Side-chain swaps in a minibinder against a gastropod Wiskott-Aldrich syndrome protein family member

Target sequence: MPLADRTIEPVYLGRRQLREEETGEEVVQVAVTHNALLGALVQLASLVRHADDLFCDLADECQKVFDHTERIIHKVKRIKEGVGHLDSKKVPIREY

Starting binder sequence: SDEEHDELIRARERDAASLAQLARRYLVFKRDFPGHPDVAILRAMLKKAGGKLREAVALIRAAGIPLDSPELERNLDEVAAV

Backbone model:
């Protein structure tokens, strides 16, 4: 079982066997680092998505208040115009 | 007519409180994502909505409806300060 992992350079390698052991340890170390990097990248992507969702929620709520306020402004202006017309009509009538 | 004026005032107070709460959430967003390009967009949207609400309050006052609400002013000031 474990012997299959070193099939690469079998036997005639005093220095190569040391490199084989070092190479095996180095491959494991690279794999662990690679997985840690991938994990960090996944977490970063999740944070970016969360930030975008928060932005959309905040932006939508801000827009709702703005739109509500615009409707109130138009309503107040219409009432002000209506009162202006009534005042113009009423001035001569109130002379009793 | 006094009940209608009170509801108009309370509705503006609710909107200002909502914006102030959004301003606090924006400050958390800015703290947590300071380099995010949307920080400036959210700030501009909050300032725009706060300014519009202040315009509405001014128009209500100009129409002769007394609108004396320290809570409202405090919340609008908080939004303006972002």
């Amino acid at each position: 079982m474990p012997l299959a992992d070193r099939t690469i350079e079998p036997v005639y390698l005093g220095r190569r066997q040391l490199r084989e052991e070092e190479t095996g340890e180095e491959v494991v170390q690279v794999a662990v680092t690679h997985n840690a990097l991938l994990g960090a990248l996944v977490q970063l992507a999740s944070l970016v998505r969360h930030a975008d969702d928060l932005f959309c929620d905040l932006a939508d709520e801000c827009q709702k208040v703005f739109d509500h306020t615009e409707r109130i402004i138009h309503k107040v202006k219409r009432i002000k115009e209506g009162v202006g017309h009534l005042d113009s009509k009423k001035v001569p009538i109130r002379e009793y | 007519s006094d009940e209608e004026h009170d509801e108009l005032i309370r509705a503006r107070e609710r909107d200002a409180a909502s914006l102030a709460q959004l301003a606090r959430r924006y400050l958390v967003f800015k703290r947590d994502f300071p380099g995010h390009p949307d920080v400036a967009i959210l700030r501009a949207m909050l300032k725009k909505a706060g300014g519009k609400l202040r315009e509405a309050v001014a128009l209500i006052r100009a129409a002769g409806i007394p609108l004396d609400s320290p809570e409202l002013e405090r919340n609008l000031d908080e939004v303006a300060a972002v």

The target was a Wiskott-Aldrich syndrome protein family member from Gastropoda, possibly a single domain of it. The site ran along a helical face from Leu47 to Lys80, where hydrophobic residues such as Phe55, Leu58, Val65, Phe66 and Ile73 lay among polar ones such as Asp52, His68, Thr69 and Glu70. The 82-residue binder met this face with its first two helices and the loop between them.

Every structure and outcome here reflects a computational prediction of the interface rather than a laboratory measurement. Each trial made one or more swaps in the best binder so far, called the baseline, and was compared with it.

Trial 1. Phe33 to Leu was assessed, and the variant was predicted to underperform the baseline. In the binder's loop, Phe33 had rested against target Ala51. The leucine variant could not be placed reliably on the target, which suggested that the broad ring suited this end of the site better than a smaller, branched side chain. The swap was dropped.

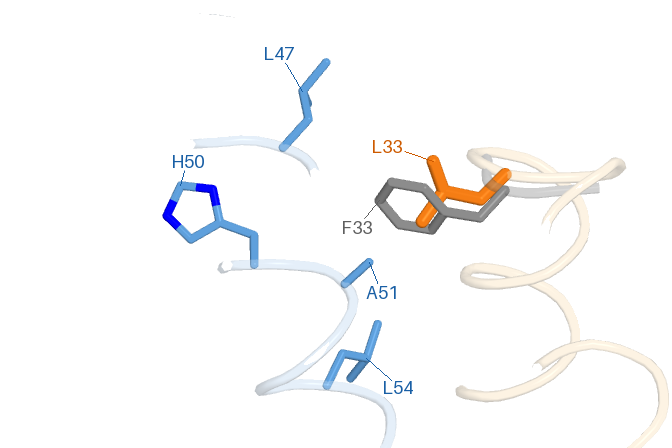
Phe33 to Leu, with the old side chain in gray, the new one in orange, and target Leu47, His50, Ala51 and Leu54 in blue. Only one of the repeated predictions is pictured each time, with dashes for its possible hydrogen bonds; the description keeps to bonds found in a majority of the models.

Trial 2. Met45 to His was modelled, and it appeared to impair binding. From the second helix, the methionine had lain against target Ala59 and Cys62, and no dependable arrangement emerged with histidine. A rigid, polar ring probably fitted these small residues less well than a flexible nonpolar chain. Methionine stayed.

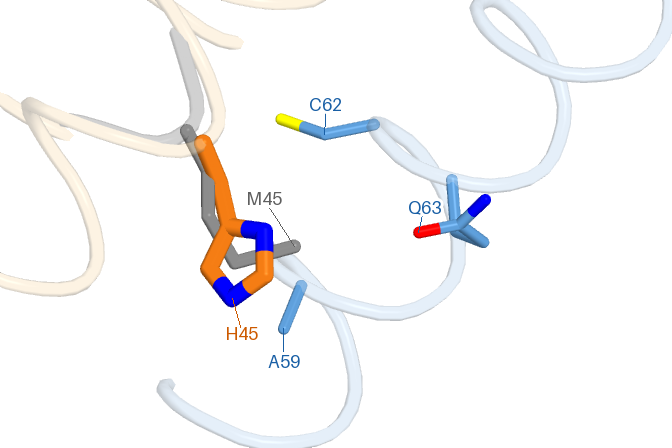
Met45 to His, beside target Ala59, Cys62 and Gln63.

Trial 3. The Met45 to Gly variant was expected to bind more weakly than the baseline. Its position on the target was uncertain. Glycine left no side chain to cover target Ala59 and Cys62, and it may also have loosened the second helix. The starting design remained the baseline.

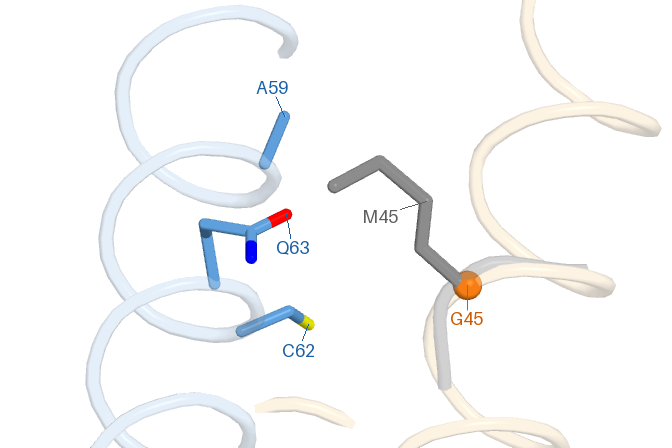
Met45 to Gly, with target Ala59, Cys62 and Gln63.

Trial 4. For Arg12 to Phe, Ser18 to Glu and Ala62 to Ser together, the predicted change in binding was an increase. On the first helix, Phe12 reached target Thr69, Ile72 and Val76, where arginine had met only Ile72, and Glu18 settled against target Val65, which serine had only grazed. On the second, Ser62 made a new hydrogen bond to target Lys80. Binder Asp15 also gained a hydrogen bond to target Thr69. Both packing and polar pairing may have helped, but no swap could be credited alone. All three entered the baseline.

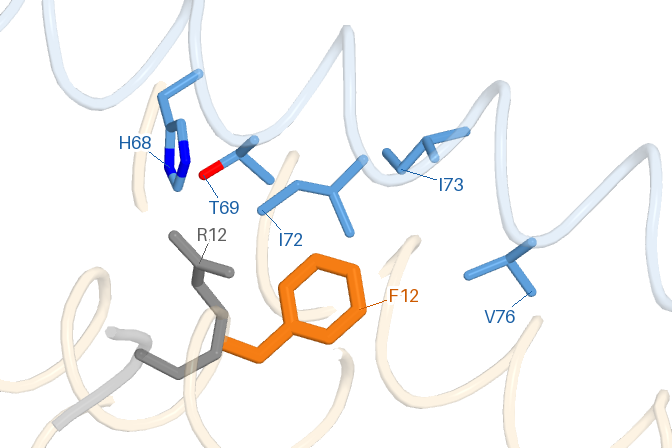
Arg12 to Phe, among target His68, Thr69, Ile72, Ile73 and Val76.

Trial 5. With Met45 to Phe and Ala63 to Tyr, the modelled interface was likely worse than the baseline's. Phe45 still met target Ala59 and Cys62, while Tyr63, farther along the second helix, added target Val76 to its contact with Lys80. However, binder Leu8 lost target Val76, and binder Phe12 and Asp15 lost their links to target Thr69. The added bulk may have displaced the first helix. Neither swap was kept.

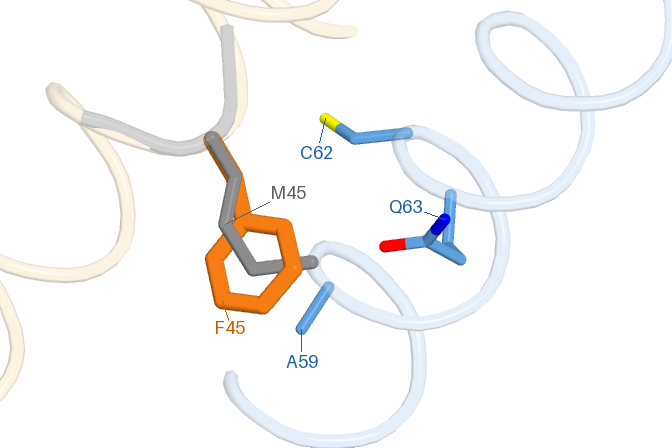
Met45 to Phe, near target Ala59, Cys62 and Gln63.

Trial 6. For the Leu42 to Val variant, the computed strength of binding grew. Leucine had reached from the second helix to target Phe55, Leu58 and Ala59, whereas valine met only Leu58. Around it, binder Leu22 and Tyr26 engaged target Leu58, and binder Phe29 traded target Ala51 for Phe55, which binder Ile41 released. The shorter side chain plausibly let its neighbours seat better. Val42 was carried forward.

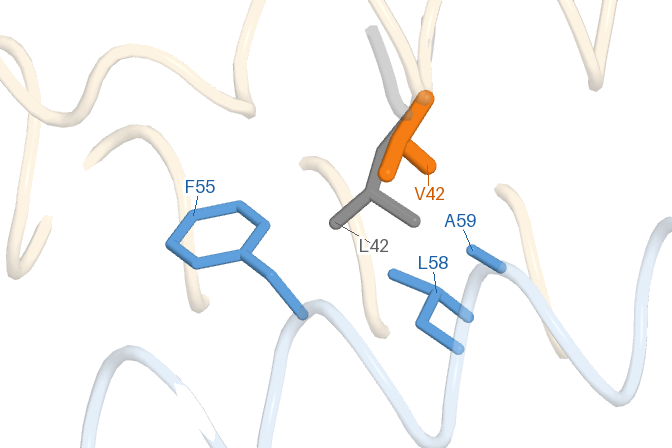
Leu42 to Val, with target Phe55, Leu58 and Ala59.

Trial 7. Asp15 to His was assessed, and the variant was predicted to fall far below the baseline. On the first helix, aspartate had hydrogen-bonded to target His68 and Thr69. Histidine kept the His68 bond and the packing on target Val65 and His68, but lost the Thr69 bond. Binder Phe12 also left target Val76, and binder Leu53 left Thr69. These losses, with nothing to offset them, may together have caused the decline. The baseline was unchanged.

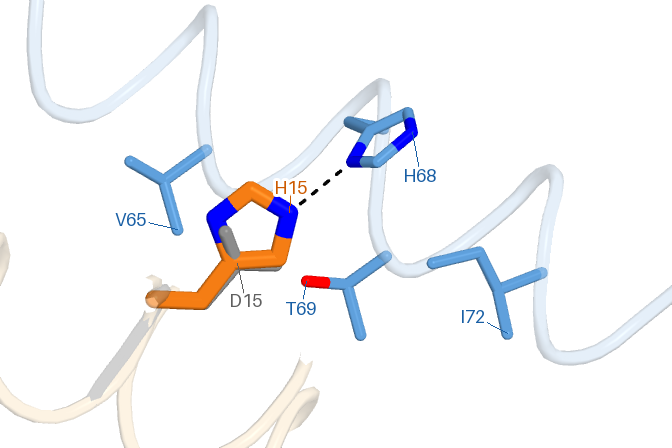
Asp15 to His, with the old binder laid onto the new pose beside target Val65, His68, Thr69 and Ile72.

Trial 8. When modelled, Ala56 to Asp appeared to impair binding severely. The alanine had sat on the second helix against target Ile73, and the variant found no convincing placement. The likely cause was a carboxylate pressed against a hydrocarbon side chain, where it would shed water without gaining a polar partner. Alanine was retained.

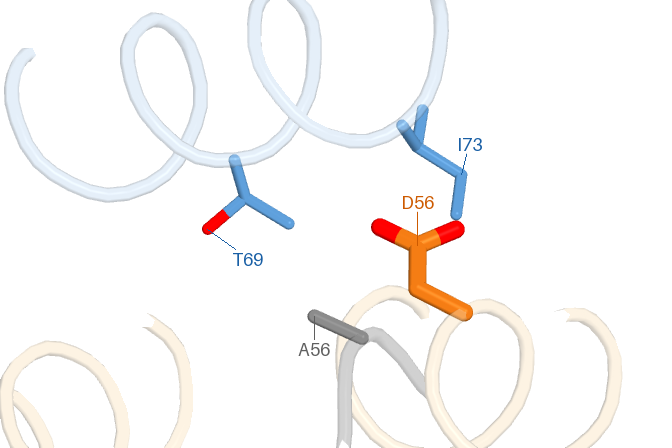
Ala56 to Asp, beside target Thr69 and Ile73.

Trial 9. The Leu59 to Gln variant was expected to bind about as well as the baseline. Leucine, on the second helix, had leaned on target Val76 and Lys77. Glutamine instead hydrogen-bonded to target Lys80, while binder Leu8 picked up target Lys75. The gains seemed to balance the lost packing, and the swap was not adopted.

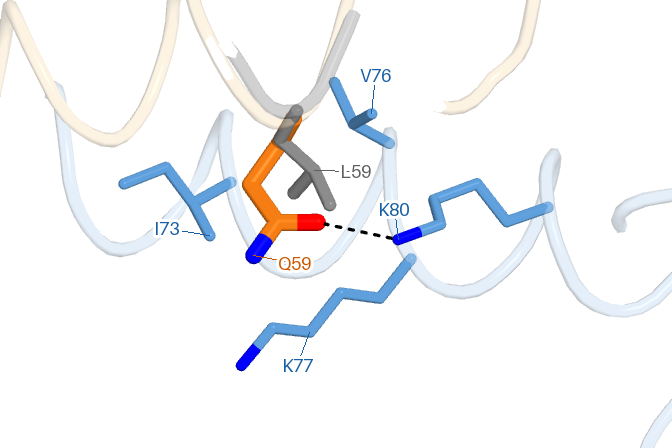
Leu59 to Gln, with target Ile73, Val76, Lys77 and Lys80.

Trial 10. For Asp15 to Tyr with Lys52 to Val, the prediction was a large decrease in binding. Asp15 had hydrogen-bonded to target His68 and Thr69. Lys52, on the second helix, had stretched over target Phe66, Thr69 and Ile73 and formed a salt bridge with Glu70. The variant had no trustworthy bound structure, so the bulk of tyrosine could not be separated from the loss of lysine's reach and charge. Both swaps were discarded.

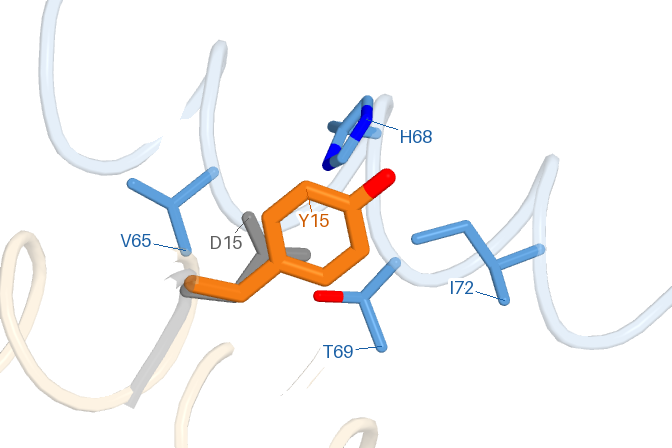
Asp15 to Tyr, with the variant laid onto the earlier design's pose near target Val65, His68, Thr69 and Ile72.

Trial 11. With His5 to Tyr and Ser62 to Gln, the computed interface was likely far worse than the baseline's. Early in the first helix, Tyr5 lay against target Ile79, which histidine had scarcely reached, and binder Glu4 and Leu8 gained packing too. Gln62, however, lost the hydrogen bond to target Lys80, and binder Leu59 and Ala63 released target Val76 and Lys80, respectively. Losses on the second helix apparently outweighed gains on the first, and the pair was set aside.

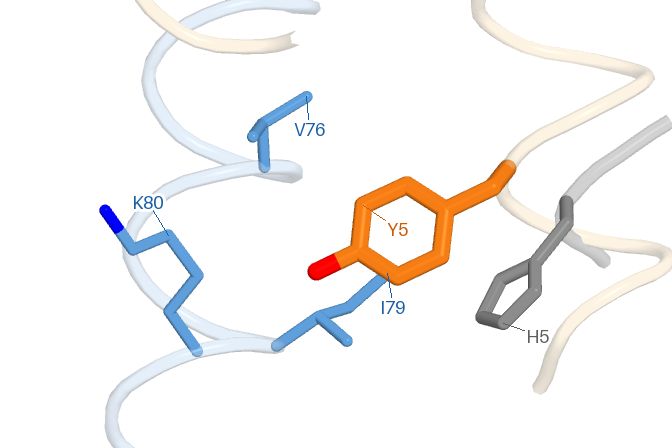
His5 to Tyr, near target Val76, Ile79 and Lys80.

Trial 12. With Leu19 to Arg, Phe29 to Arg and Leu59 to Pro, predicted binding strength shrank sharply. Binder Leu19 had covered target Val65, binder Phe29 target Leu54, Phe55 and Leu58, and binder Leu59 target Val76 and Lys77. No reliable complex emerged. Charges on the first helix's nonpolar face or a helix-breaking proline in the second could each have been responsible. None was kept.

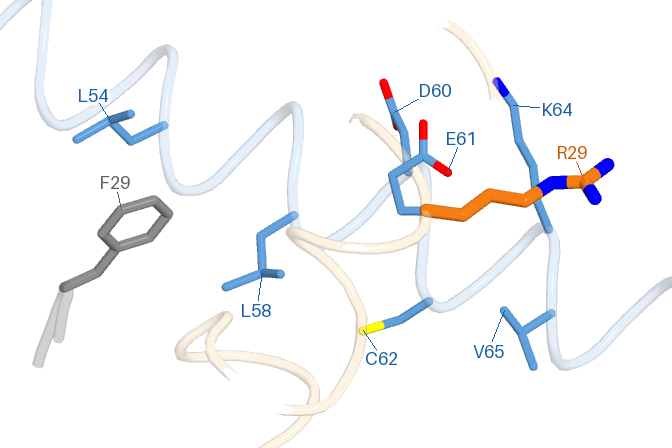
Phe29 to Arg, with the variant laid onto the earlier design's pose and target residues including Leu54, Leu58, Glu61 and Val65.

Trial 13. Lys52 to Tyr was assessed, and the variant was predicted to underperform the baseline by a wide margin. Its placement was unresolved. Lysine had offered a flexible hydrocarbon stem to target Phe66, Thr69 and Ile73 and a positive tip to Glu70, a combination that a stiff, neutral ring probably could not supply. Lysine stayed.

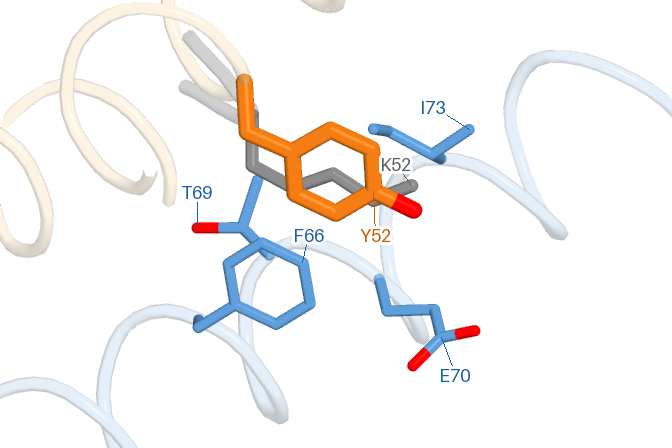
Lys52 to Tyr, among target Phe66, Thr69, Glu70 and Ile73.

Trial 14. Phe12 to Ala and Asp38 to Gly were modelled together and appeared to enhance binding. Ala12 only brushed target Ile72, giving up the ring's packing on Thr69, Ile72 and Val76. Gly38, early in the second helix, hardly reached target Phe55, where aspartate had rested. Elsewhere, binder Leu8, Val42 and Leu59 gained target Lys75, Ala59 and Ile73, respectively. Less bulk may have let the helices settle, and removing an acid that had started out near target Asp52 may have eased repulsion. Neither effect was isolated, and both swaps joined the baseline.

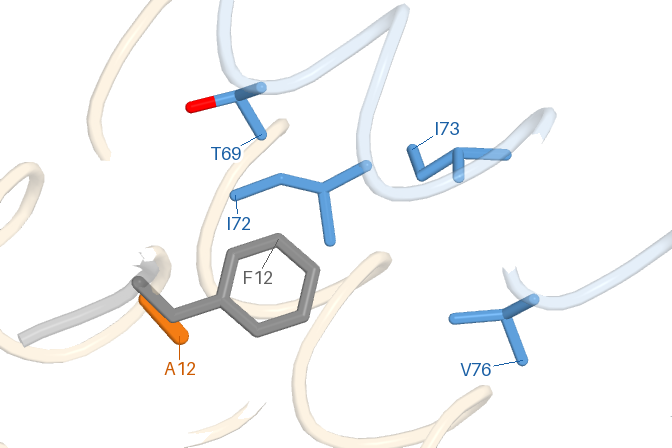
Phe12 to Ala, with target Thr69, Ile72, Ile73 and Val76.

Trial 15. The variant with His36 to Tyr and Leu53 to Asn was expected to bind far more weakly than the baseline. From the loop, His36 had touched target Ala51, Asp52 and Phe55 and hydrogen-bonded to Asp52, while Leu53 on the second helix had met target Thr69. The variant could not be positioned with confidence. A larger ring in the loop, a polar amide replacing leucine, or both may have been at fault. The pair was dropped.

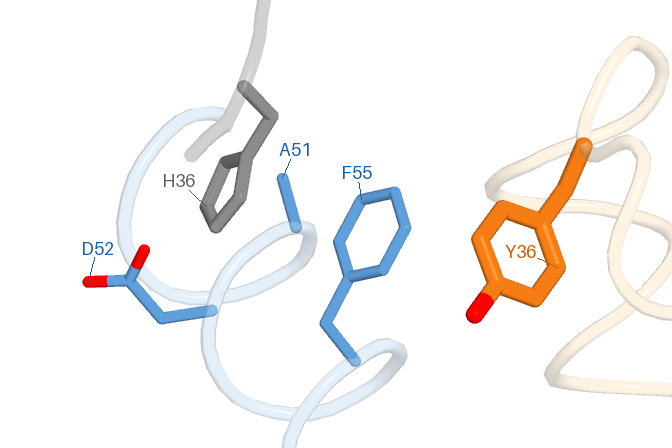
His36 to Tyr, with the variant laid onto the earlier design's pose beside target Ala51, Asp52 and Phe55.

Trial 16. For Asp15 to Ile with Ile60 to Leu, the computed change in binding was a large decrease. Ile15 lay against target His68 and Ile72 but could not reproduce aspartate's hydrogen bonds to His68 and to Thr69, including its backbone. Leu60, on the second helix, preserved the contact with target Val76. Position 15 was thus the likelier cause, though not an isolated one. The baseline stood.

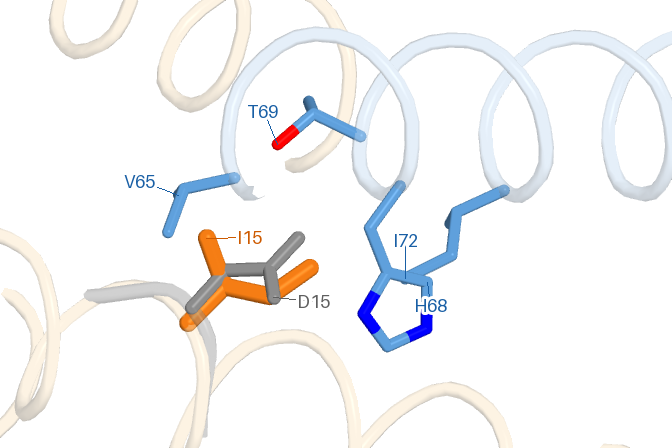
Asp15 to Ile, near target Val65, His68, Thr69 and Ile72.

Trial 17. With His5 to Trp and Leu22 to Lys, the predicted interface was likely about equal to the baseline's. Trp5 reached target Val76 and Ile79, where histidine had no lasting contact. Farther along the first helix, Lys22 kept target Leu58 and Glu61 but lost Cys62, and binder Tyr26, Phe33 and His36 each gave up some packing. Gains and losses seemed to cancel, and neither swap was carried forward.

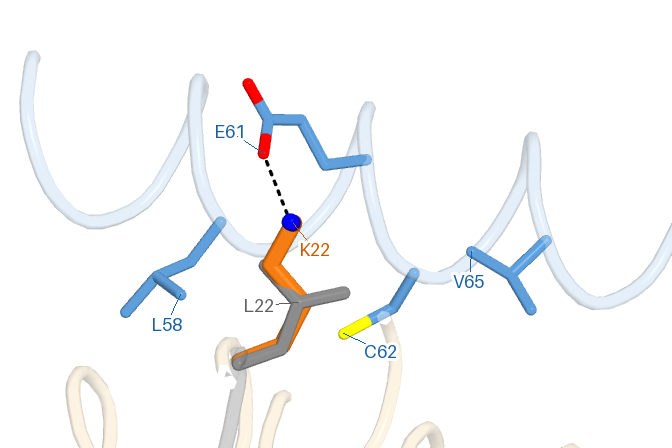
Leu22 to Lys, with target Leu58, Glu61, Cys62 and Val65.

Trial 18. With Phe33 to His and Ile60 to Ala, modelled binding strength persisted at about the baseline's level. His33 kept target Ala51 but not Leu47 or Phe55, and Ala60 still met target Val76. Binder Phe29 and Ile41 gained target Ala51 and Phe55, respectively, perhaps compensating for the smaller ring, although binder Leu22 and Tyr26 left target Leu58. The baseline was retained.

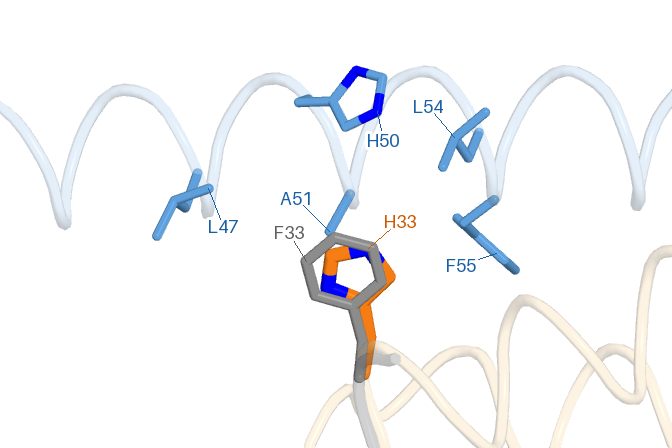
Phe33 to His, among target Leu47, His50, Ala51, Leu54 and Phe55.

Trial 19. Asp15 to Arg and Leu22 to Met were assessed, and the variant was predicted to perform much like the baseline. Arg15 stayed against target Val65 and His68 without aspartate's hydrogen bonds. Met22 kept target Leu58, Glu61 and Cys62 and added Val65, while binder Val42 regained target Phe55. The extra packing may have compensated, but the contacts did not fully explain why this variant fared better than the others at position 15. The swaps were not adopted.

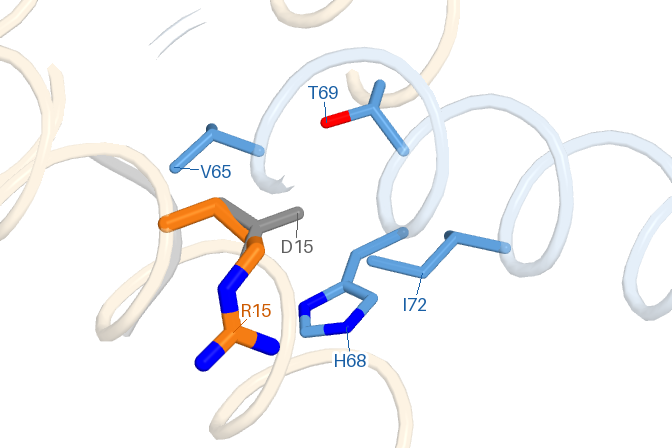
Asp15 to Arg, beside target Val65, His68, Thr69 and Ile72.

The best design overall was that of trial 14. It differed from the start by Arg12 to Ala, Ser18 to Glu, Asp38 to Gly, Leu42 to Val and Ala62 to Ser. Its interface was predicted with confidence, and it ranked far above the starting design.

Final binder sequence: SDEEHDELIRAAERDAAELAQLARRYLVFKRDFPGHPGVAIVRAMLKKAGGKLREAVALIRSAGIPLDSPELERNLDEVAAV

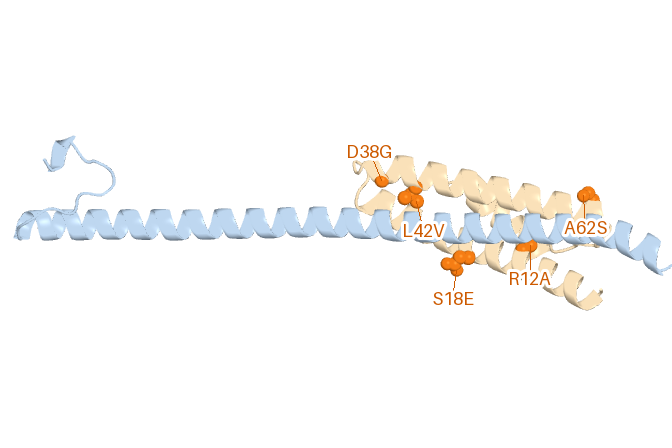
The whole final complex, with the target in pale blue, the binder in pale orange and the side chains that differ from the start as orange spheres.

Taken together, the predictions favored a long, mostly nonpolar binder face. Binder Phe29 and Phe33 covered the region around target Phe55, binder Leu19, Leu22 and Met45 the stretch from target Leu58 to Val65, and binder Leu53, Ala56 and Leu59 that from target Thr69 to Lys80. Single swaps supported flexible methionine at position 45, valine over leucine at 42, alanine over aspartate at 56 and lysine over tyrosine at 52. A flat ring seemed to suit position 33, and small residues at 12 and 38 were favored as a pair. Binder Asp15, His36 and Ser62 supplied hydrogen bonds to target His68 and Thr69, to Asp52, and to Lys80, respectively.

The predictions disfavored leucine at binder position 33, histidine or glycine at 45, tyrosine at 52 and an acid at 56. Variants with histidine, tyrosine or isoleucine at 15 fared far worse, the last two alongside other swaps, although arginine was tolerated with Met22. The combination of arginines on the nonpolar face with a helical proline was also strongly disfavored. Positions 22, 59 and 60 accepted some changes without predicted gain, and adding a larger side chain with new contacts did not reliably improve predicted binding.